# Editing an antibody Fv against an IclR-ED domain-containing protein

The target is an IclR-ED domain-containing protein from *Agrobacterium rosae*.

Target sequence (residues cited without a prefix): MWSTGLPSRSTGPAIIHQVKAFYIRTEGNHLCVVRSRVNRNHSCFVDVGVSVSLSHGGSAASVLQAYSEPDNPLFQDVRENGYSITRGERLRHYASISIPLFDADRTFLGALTISALSVDATNEDFFGFADLLLERFNDPGLRRGLSSGFQD

Starting Fv (heavy chain H: and light chain L:, each numbered sequentially): VH: QVQLVQSGAEVKETGESLNISCKVSGNIFSFLFYSWVRQMPGNGLEWMGRIYPLDSEINYRPSFQGHVTISADKSTSTAYLQWRSLKASDTAMYYCARAFPAVPTPGRSTFSLNIWGQGTMVTVSS VL: EIVMTQSPLTLPVTPGAPASISCRSSQSLLHSNGYNFLDWYLQKPGQSPQLLIYLASYRASGVPDRFSGSGSGTDFTLKISRVEAEDVGVYYCMQSLSGQDFGQGTRLEIK

Computed backbone of the complex, before any changes:
């Protein structure tokens, strides 16, 4: 189960509170499977086990559609970038980055999402958060190289 | 948006070492493939190799294996191309480029190079 | 290593006319997943290469719809329906099924 990927600092720059979650697609919805613990002051986030329509938007919805509908041109930019960042689409003052996770066989698993207050985190911050979170995973399926199925 | 910014032009002598860099910004670094492509003066493009920074998986074109080293530093989002001993024939423009995952199929994605650095001109005099 | 052969090597075109560039591979580029691992790139004078077409027929974002790719297996074609002055440069095909290999390039010139 998730823990926060970044330690809080008591004596430095402002603390950036993050909510990490993993979503899967269920028909026209996305389902939160795992979520990091949230501060009571940020209790507006969707709980584990709650399913929300993909039509509500957001970075997780974009990634789930991009990688479960590989020929859909509406999500070509997401596939070409390998991530989605959205601000205020699902939750008014929040922003999030989502990336696709694949198992060792490159089968799409779902969307890994990091959310924070929009004013607290730049796009560059989100890229850093995502890279650090991925480096902490010890699951071989989350370290997808193209060596599976390629000659090289 | 996404940018690959390469280190500046280099003028070197045969036998010297060299390390050129490709700094990635506006993108997740460790989760995508980065390639190096050579273009000798007046010639076409030649793929040299690629790296997957998350686990440091490197694939070289056989003709470059042993002559160059490809590496990456995840903490600075930077890919590198290195020579221990330059030859006059290493005079060329060198590009870094990012591959994108176009087709989410089991055990396979594409190596289509959708974002390119500005190039680093390397001139090696004898 | 897959040999990629382009023709013609130089293609003079009248502005507004169509253009067609051929690329042939020494081995089939069709993967069992149904996709052909063939890209097209353009290098304009003094610039870095840019991706035009991936997986034989998919246009990259921002590429005008006058560019189209077709073909399968070992024979591929890039077409430009109406050549514009900004299309001048060298066009390369590239396979990415087994390693990566570029064609020798086709220089498109405006006459």
């Amino acid at each position: 189960m998730w823990s926060t990927g970044l330690p809080s600092r008591s004596t430095g720059p402002a603390i950036i509170h993050q909510v990490k979650a993993f979503y899967i697609r269920t028909e026209g919805n996305h389902l939160c499977v795992v979520r990091s613990r949230v501060n009571r002051n940020h209790s507006c986030f969707v709980d584990v086990g709650v399913s929300v329509s993909l039509s509500h938007g957001g970075s997780a919805a974009s990634v789930l559609q991009a990688y479960s509908e590989p020929d859909n041109p509406l999500f070509q930019d997401v596939r070409e970038n390998g991530y989605s960042i959205t601000r205020g689409e699902r939750l008014r003052h929040y922003a999030s980055i989502s990336i696709p996770l694949f198992d060792a066989d490159r089968t799409f698993l779902g969307a890994l999402t990091i959310s924070a207050l929009s004013v607290d985190a730049t796009n560059e911050d989100f890229f850093g958060f995502a890279d650090l979170l991925l480096e902490r995973f010890n699951d071989p399926g989350l370290r997808r190289g193209l060596s599976s199925g390629f000659q090289d | 948006q996404v940018q690959l910014v390469q280190s500046g032009a280099e003028v070197k002598e045969t036998g010297e070492s060299l390390n050129i860099s490709c700094k990635v910004s506006g993108n997740i670094f460790s989760f995508l493939f980065y390639s190096w492509v050579r273009q000798m003066p007046g010639n076409g493009l030649e793929w040299m190799g690629r790296i997957y920074p998350l686990d440091s998986e490197i694939n070289y074109r056989p003709s470059f294996q042993g002559h160059v080293t490809i590496s990456a530093d995840k903490s600075t989002s930077t890919a590198y191309l290195q020579w221990r001993s330059l030859k006059a024939s290493d005079t060329a423009m060198y590009y870094c480029a990012r591959a994108f995952p176009a087709v989410p199929t089991p055990g396979r994605s594409t190596f289509s190079l959708n974002i390119w650095g500005q190039g680093t001109m390397v001139t090696v005099s004898s | 290593e897959i040999v990629m052969t382009q023709s013609p090597l130089t293609l003079p075109v009248t502005p507004g006319a169509p253009a067609s560039i051929s690329c042939r591979s020494s081995q089939s580029l069709l993967h069992s997943n149904g996709y052909n691992f063939l890209d097209w790139y353009l290098q304009k004078p003094g610039q870095s290469p840019q991706l035009l077409i991936y997986l034989a027929s998919y246009r990259a974002s921002g590429v005008p719809d006058r560019f189209s790719g077709s073909g399968s297996g070992t024979d591929f074609t890039l077409k430009i329906s109406r050549v514009e002055a900004e299309d001048v440069g060298v066009y390369y095909c590239m396979q990415s099924l087994s390693g990566q290999d570029f064609g020798q390039g086709t220089r498109l010139e405006i006459k």

All structures and binding outcomes here are computed predictions, not experimental measurements.

## 1. H:Asp55 and H:Pro104

With glutamate in place of H:Asp55 and aspartate in place of H:Pro104, would the complex be more or less stable? Less stable, the prediction says.

H:Asp55 only grazes Arg143, while H:Pro104, in CDR-H3, rests against Tyr67 and Pro70. The variant has no reliable bound structure. A charge may suit those rings poorly, but the effects of the two edits cannot be separated.

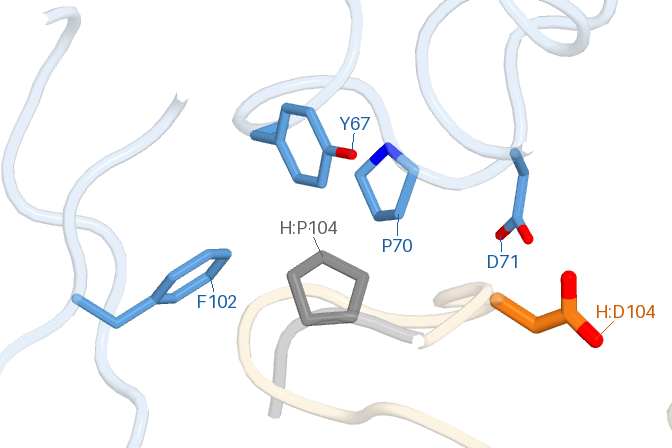
Aspartate in place of H:Pro104, overlaid on the earlier pose near Tyr67 and Pro70, with the old side chain gray, the new one orange and target residues blue. Dashes in these pictures mark polar contacts in a single prediction; only those that persist from model to model count as bonds in the text.

## 2. H:Pro104

Does tyrosine in place of H:Pro104 make a weaker binder? Not weaker, just about equivalent in the prediction.

Tyrosine keeps the contact with Pro70 but loses Tyr67, and H:Leu54 parts from Glu135. The larger ring seems to offer no net benefit, so the starting design stays.

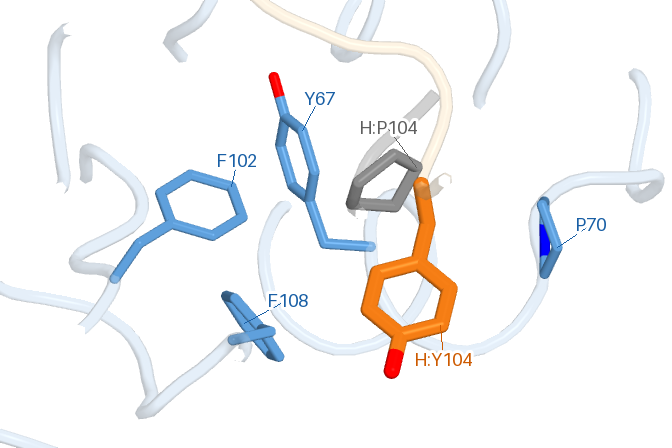
Tyrosine in place of H:Pro104, with Tyr67 and Pro70.

## 3. H:Ser109 and H:Phe111

Does a variant with tyrosine in place of both H:Ser109 and H:Phe111 outperform the best design so far? Yes, it is predicted to bind better, and both edits carry forward.

H:Tyr109 still lies against Arg106, though without serine's hydrogen bond. H:Tyr111 gives up packing with Phe150 and just brushes Arg106. Elsewhere, H:Glu57 gains a salt bridge to Arg106, H:Pro101 meets Tyr67, and H:Leu54 trades its Glu135 contact for a backbone hydrogen bond to Asn138. The benefit may come from this wider resettling, and neither edit can claim it alone.

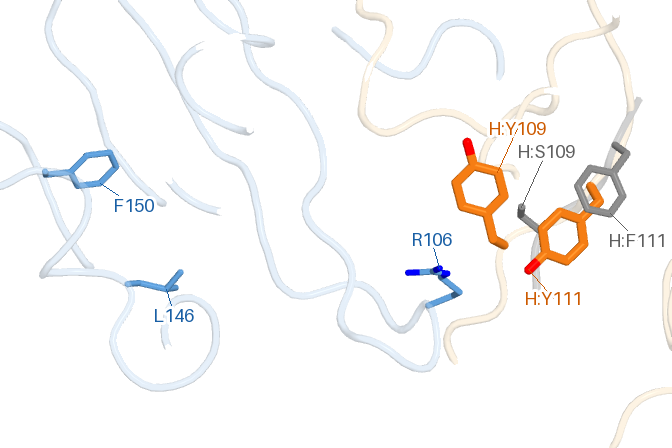
Tyrosines in place of H:Ser109 and H:Phe111, with Arg106 and Phe150.

## 4. H:Gly107

Would tyrosine in place of H:Gly107 make the complex more or less stable? Less stable, as modelled.

Glycine skims Asp105, Arg106 and Thr107. Tyrosine settles against Thr107, and H:Arg108 gains a hydrogen bond to the Asp105 backbone. These gains do not explain the decline, but the loop may need glycine's flexibility.

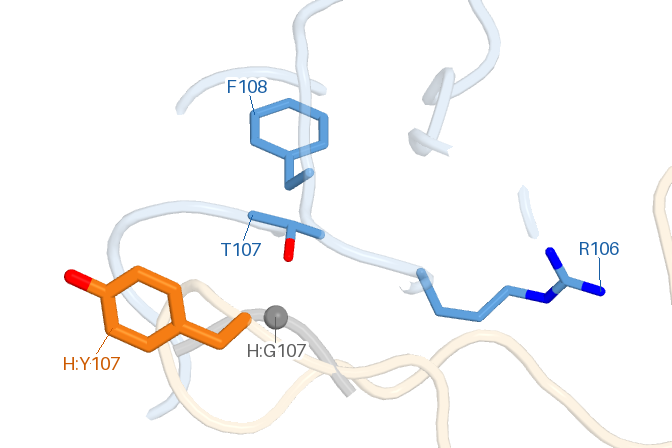
Tyrosine in place of H:Gly107, with Arg106, Thr107 and Phe108.

## 5. H:Phe100 and L:Arg59

Do glutamate in place of H:Phe100 and lysine in place of L:Arg59 weaken the binder? Yes, predicted binding is far weaker.

H:Phe100 leans on Glu80, and the L:Arg59 backbone hydrogen-bonds to Gln76. The variant cannot be placed with confidence. Repulsion between the new glutamate and Glu80 is plausible, although the lysine may also contribute.

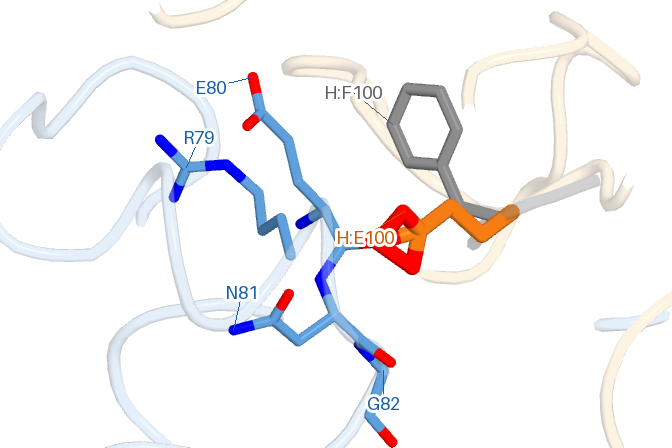
Glutamate in place of H:Phe100, with Arg79, Glu80 and Asn81.

## 6. H:Phe100

Does the variant with lysine in place of H:Phe100 beat the best design so far? No, its computed binding falls far short.

A positive charge looks like a natural partner for Glu80, yet no dependable pose emerges. The flat phenylalanine ring probably supplies packing that a flexible, charged chain cannot.

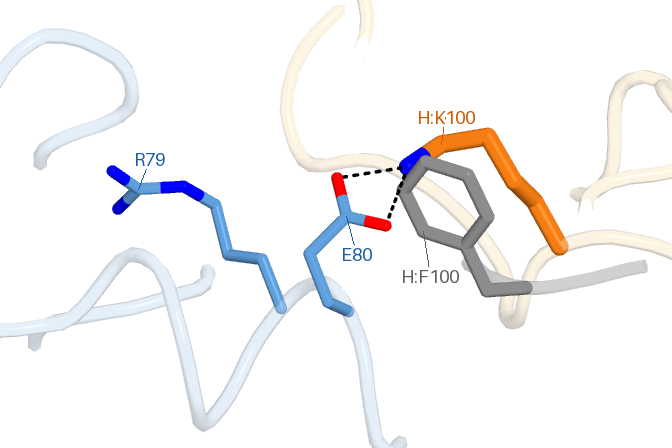
Lysine in place of H:Phe100, with Arg79 and Glu80.

## 7. H:Phe100

With arginine in place of H:Phe100, would the complex gain or lose stability? It is predicted to lose a great deal.

Arginine has a flat end group, but it too leaves the binding pose uncertain. Every charged replacement tried here fares badly, suggesting that the spot against Glu80 prefers an uncharged, hydrophobic side chain.

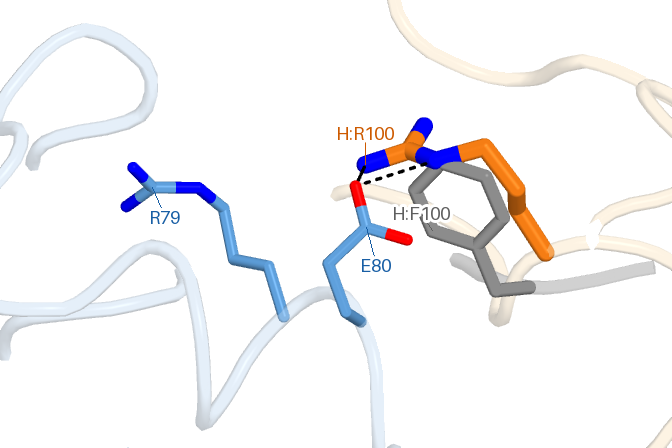
Arginine in place of H:Phe100, with Arg79 and Glu80.

## 8. H:Ser30 and H:Gly107

Is the binder weaker with histidine in place of H:Ser30 and tyrosine in place of H:Gly107? Yes, much weaker in the prediction.

H:Ser30 hydrogen-bonds to Asp131 through both backbone and side chain, and the variant has no trustworthy pose. Since the tyrosine alone costs less, histidine probably adds harm, perhaps by crowding a site that fits a small hydroxyl.

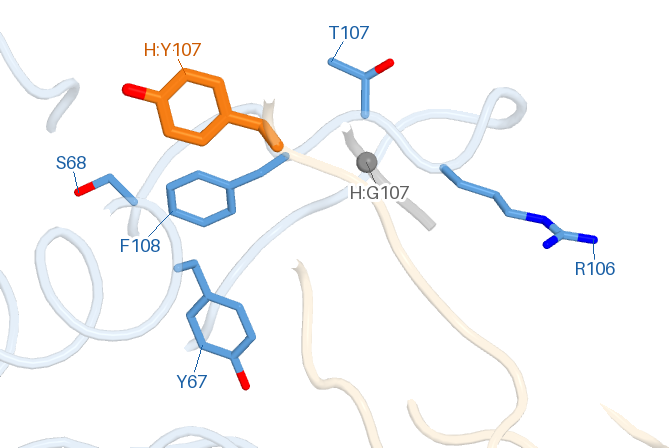
Tyrosine in place of H:Gly107, with Tyr67, Arg106 and Thr107.

## 9. H:Val103 and L:Ser61

Do proline in place of H:Val103 and threonine in place of L:Ser61 improve on the best design so far? No, the designs are predicted to perform alike, and neither edit is kept.

Valine lightly touches Pro70, whereas proline lies against Tyr67, which H:Pro101 now leaves. Threonine preserves serine's hydrogen bonds to Glu80 but drops the bond to Asp77. Gains and losses may cancel.

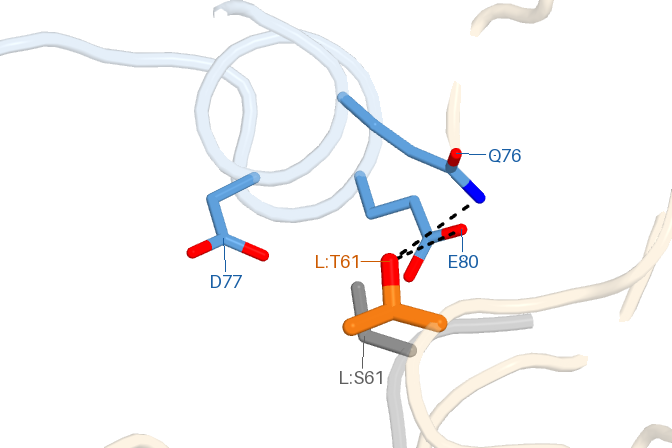
Threonine in place of L:Ser61, with Asp77 and Glu80.

## 10. H:Ile28 and L:Ala60

Would lysine in place of H:Ile28 and tyrosine in place of L:Ala60 leave the complex more or less stable? Far less stable, by computation.

H:Ile28, in CDR-H1, nestles among Tyr83, Ile97, Phe127 and Ala130, while L:Ala60 hardly reaches Gln76 and Glu80. No convincing pose remains. Burying a charge in that hydrophobic pocket is likely costly, though the bulky tyrosine could also interfere.

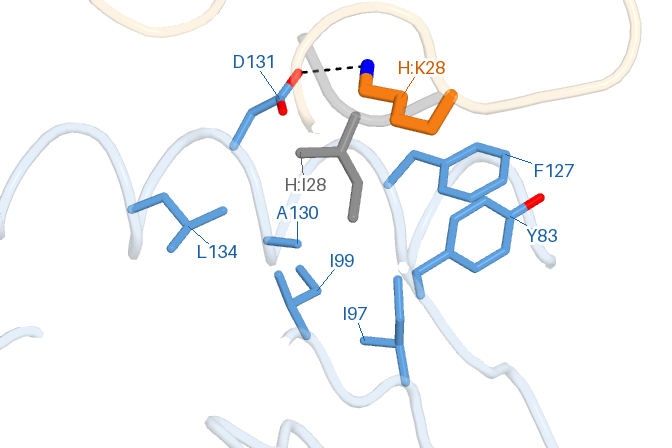
Lysine in place of H:Ile28, with Tyr83, Ile97, Phe127 and Ala130.

## 11. H:Ile28

Does histidine in place of H:Ile28 weaken binding? Yes, the predicted loss is large.

This edit alone is enough to leave the pose unresolved. Like the lysine variant, it suggests that the pocket wants a nonpolar side chain shaped like isoleucine.

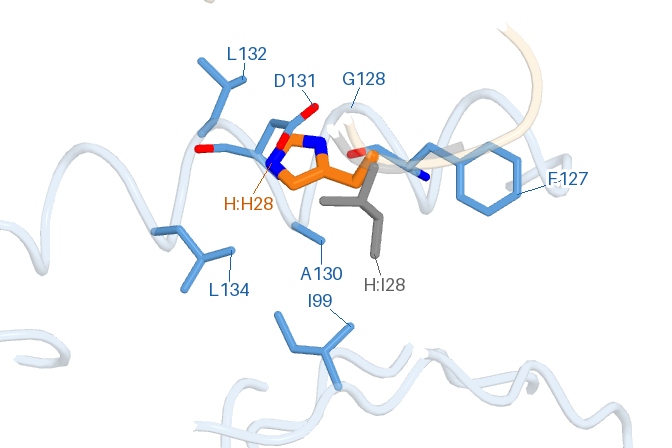
Histidine in place of H:Ile28, overlaid on the earlier pose near Ile99, Phe127 and Ala130.

## 12. L:Tyr58

Does the variant with arginine in place of L:Tyr58 outperform the best design so far? Yes, predicted binding improves, and the edit is kept.

Tyrosine, in CDR-L2, hydrogen-bonds to Asp71. Arginine makes that a salt bridge, bonds to the Pro70 backbone and lies along Gln76. L:Tyr35 and L:Tyr54 also gain hydrogen bonds, to Asp71 and Glu80 respectively. This network apparently outweighs the like charge of nearby Arg79.

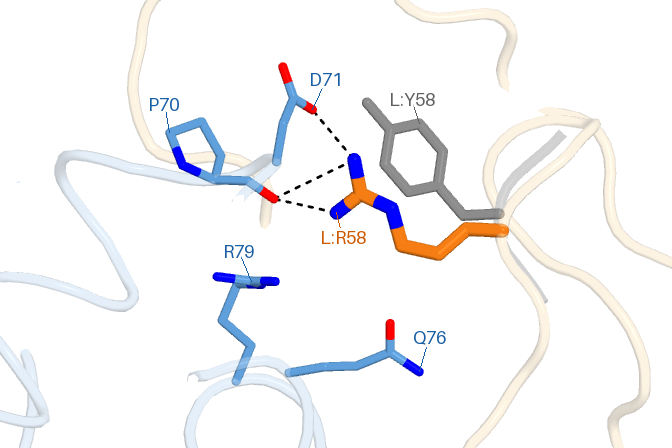
Arginine in place of L:Tyr58, with Pro70, Asp71, Gln76 and Arg79.

## 13. H:Pro101

With isoleucine in place of H:Pro101, would the complex be more or less stable? More stable, as modelled, so the edit carries forward.

Both residues sit against Tyr67 and Phe102. The new contacts lie elsewhere in CDR-H3: H:Arg98 hydrogen-bonds to the Asn81 backbone, H:Val103 meets Pro70, and H:Gly107 bonds backbone to backbone with Asp105. Removing proline's constraint may let the loop settle while keeping a hydrophobic group against the aromatic rings.

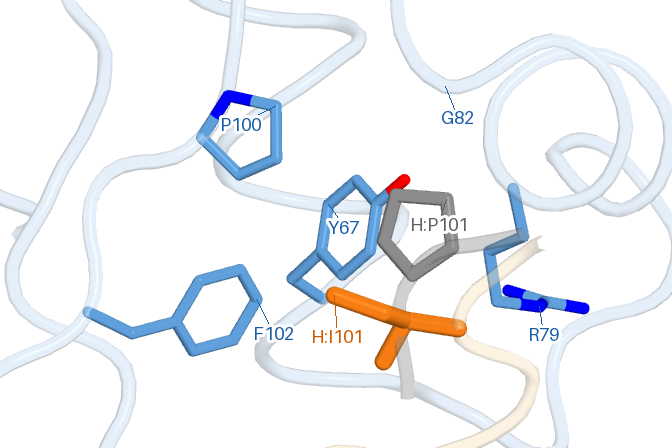
Isoleucine in place of H:Pro101, with Tyr67 and Phe102.

## 14. H:Asn114

Is the binder weaker with aspartate in place of H:Asn114? Yes, it is expected to be far weaker.

Asparagine hydrogen-bonds to the Glu80 backbone, and the variant lacks a credible pose. Aspartate is similar in size, but it cannot donate a hydrogen bond and brings negative charge near Glu80. Either could explain the loss.

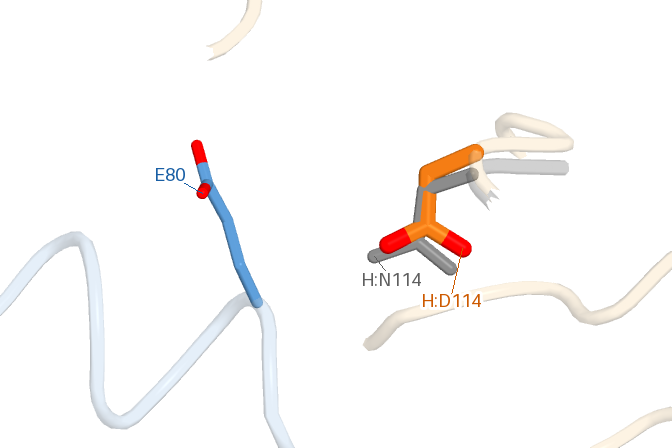
Aspartate in place of H:Asn114, with Glu80.

## 15. H:Arg98 and L:Ser61

Do glycine in place of H:Arg98 and glutamate in place of L:Ser61 improve on the best design so far? No, the variant underperforms badly in predicted binding.

Glycine removes the side chain that bonds to the backbone of Glu80 and Asn81. Glutamate puts an acid where serine bonds to Asp77 and Glu80. Both could hurt, and there is no reliable pose to help distinguish them.

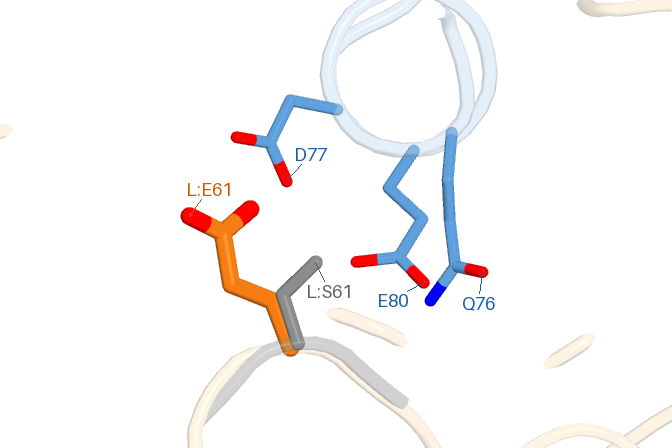
Glutamate in place of L:Ser61, overlaid on the earlier pose near Asp77 and Glu80.

## 16. H:Pro104 and L:Tyr35

Would valine in place of H:Pro104 and methionine in place of L:Tyr35 raise or lower the stability of the complex? The prediction has it falling sharply.

H:Pro104 now rests among Tyr67, Phe102 and Phe108, and L:Tyr35 both touches and hydrogen-bonds to Asp71. The variant's placement is uncertain. Methionine lacks the hydroxyl and valine may reshape the loop, but neither effect is isolated.

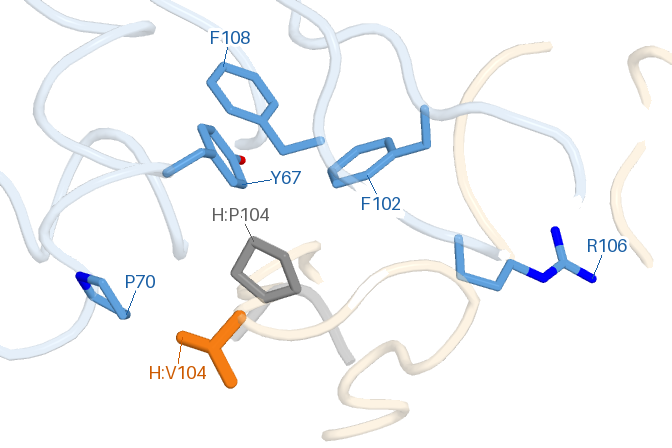
Valine in place of H:Pro104, overlaid on the earlier pose near Tyr67, Phe102 and Phe108.

## What this target wants from a binder

The best design overall carries H:Ile101, H:Tyr109, H:Tyr111 and L:Arg58. It is predicted to bind far better than the start, with a confidently modelled interface.

Final sequence: VH: QVQLVQSGAEVKETGESLNISCKVSGNIFSFLFYSWVRQMPGNGLEWMGRIYPLDSEINYRPSFQGHVTISADKSTSTAYLQWRSLKASDTAMYYCARAFIAVPTPGRYTYSLNIWGQGTMVTVSS VL: EIVMTQSPLTLPVTPGAPASISCRSSQSLLHSNGYNFLDWYLQKPGQSPQLLIYLASRRASGVPDRFSGSGSGTDFTLKISRVEAEDVGVYYCMQSLSGQDFGQGTRLEIK

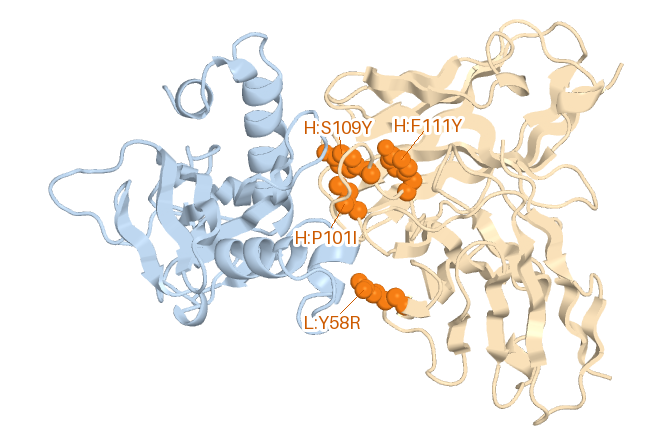
The whole final complex, with the target pale blue, the binder pale orange and side chains that differ from the start as orange spheres.

The predictions favor hydrophobic side chains at the packing sites: H:Ile28 in the pocket by Tyr83 and Phe127, H:Phe100 against Glu80, and H:Ile101 and H:Pro104 on Tyr67 and Phe102. H:Tyr109 and H:Tyr111 are favored as a pair near Arg106.

Around the target's acidic residues, they favor hydrogen-bond donors. L:Arg58 and L:Tyr35 serve Asp71, L:Ser61 serves Asp77 and Glu80, H:Arg98 and H:Asn114 hold the Glu80 backbone, and the small H:Ser30 meets Asp131.

They disfavor polar replacements for H:Ile28, charge in place of H:Phe100, bulk in place of H:Gly107 and new acids near Glu80. An opposite charge nearby is not reason enough for an edit: in these models, arginine helps when it replaces a hydrogen bond to Asp71 and hurts when it replaces the ring against Glu80.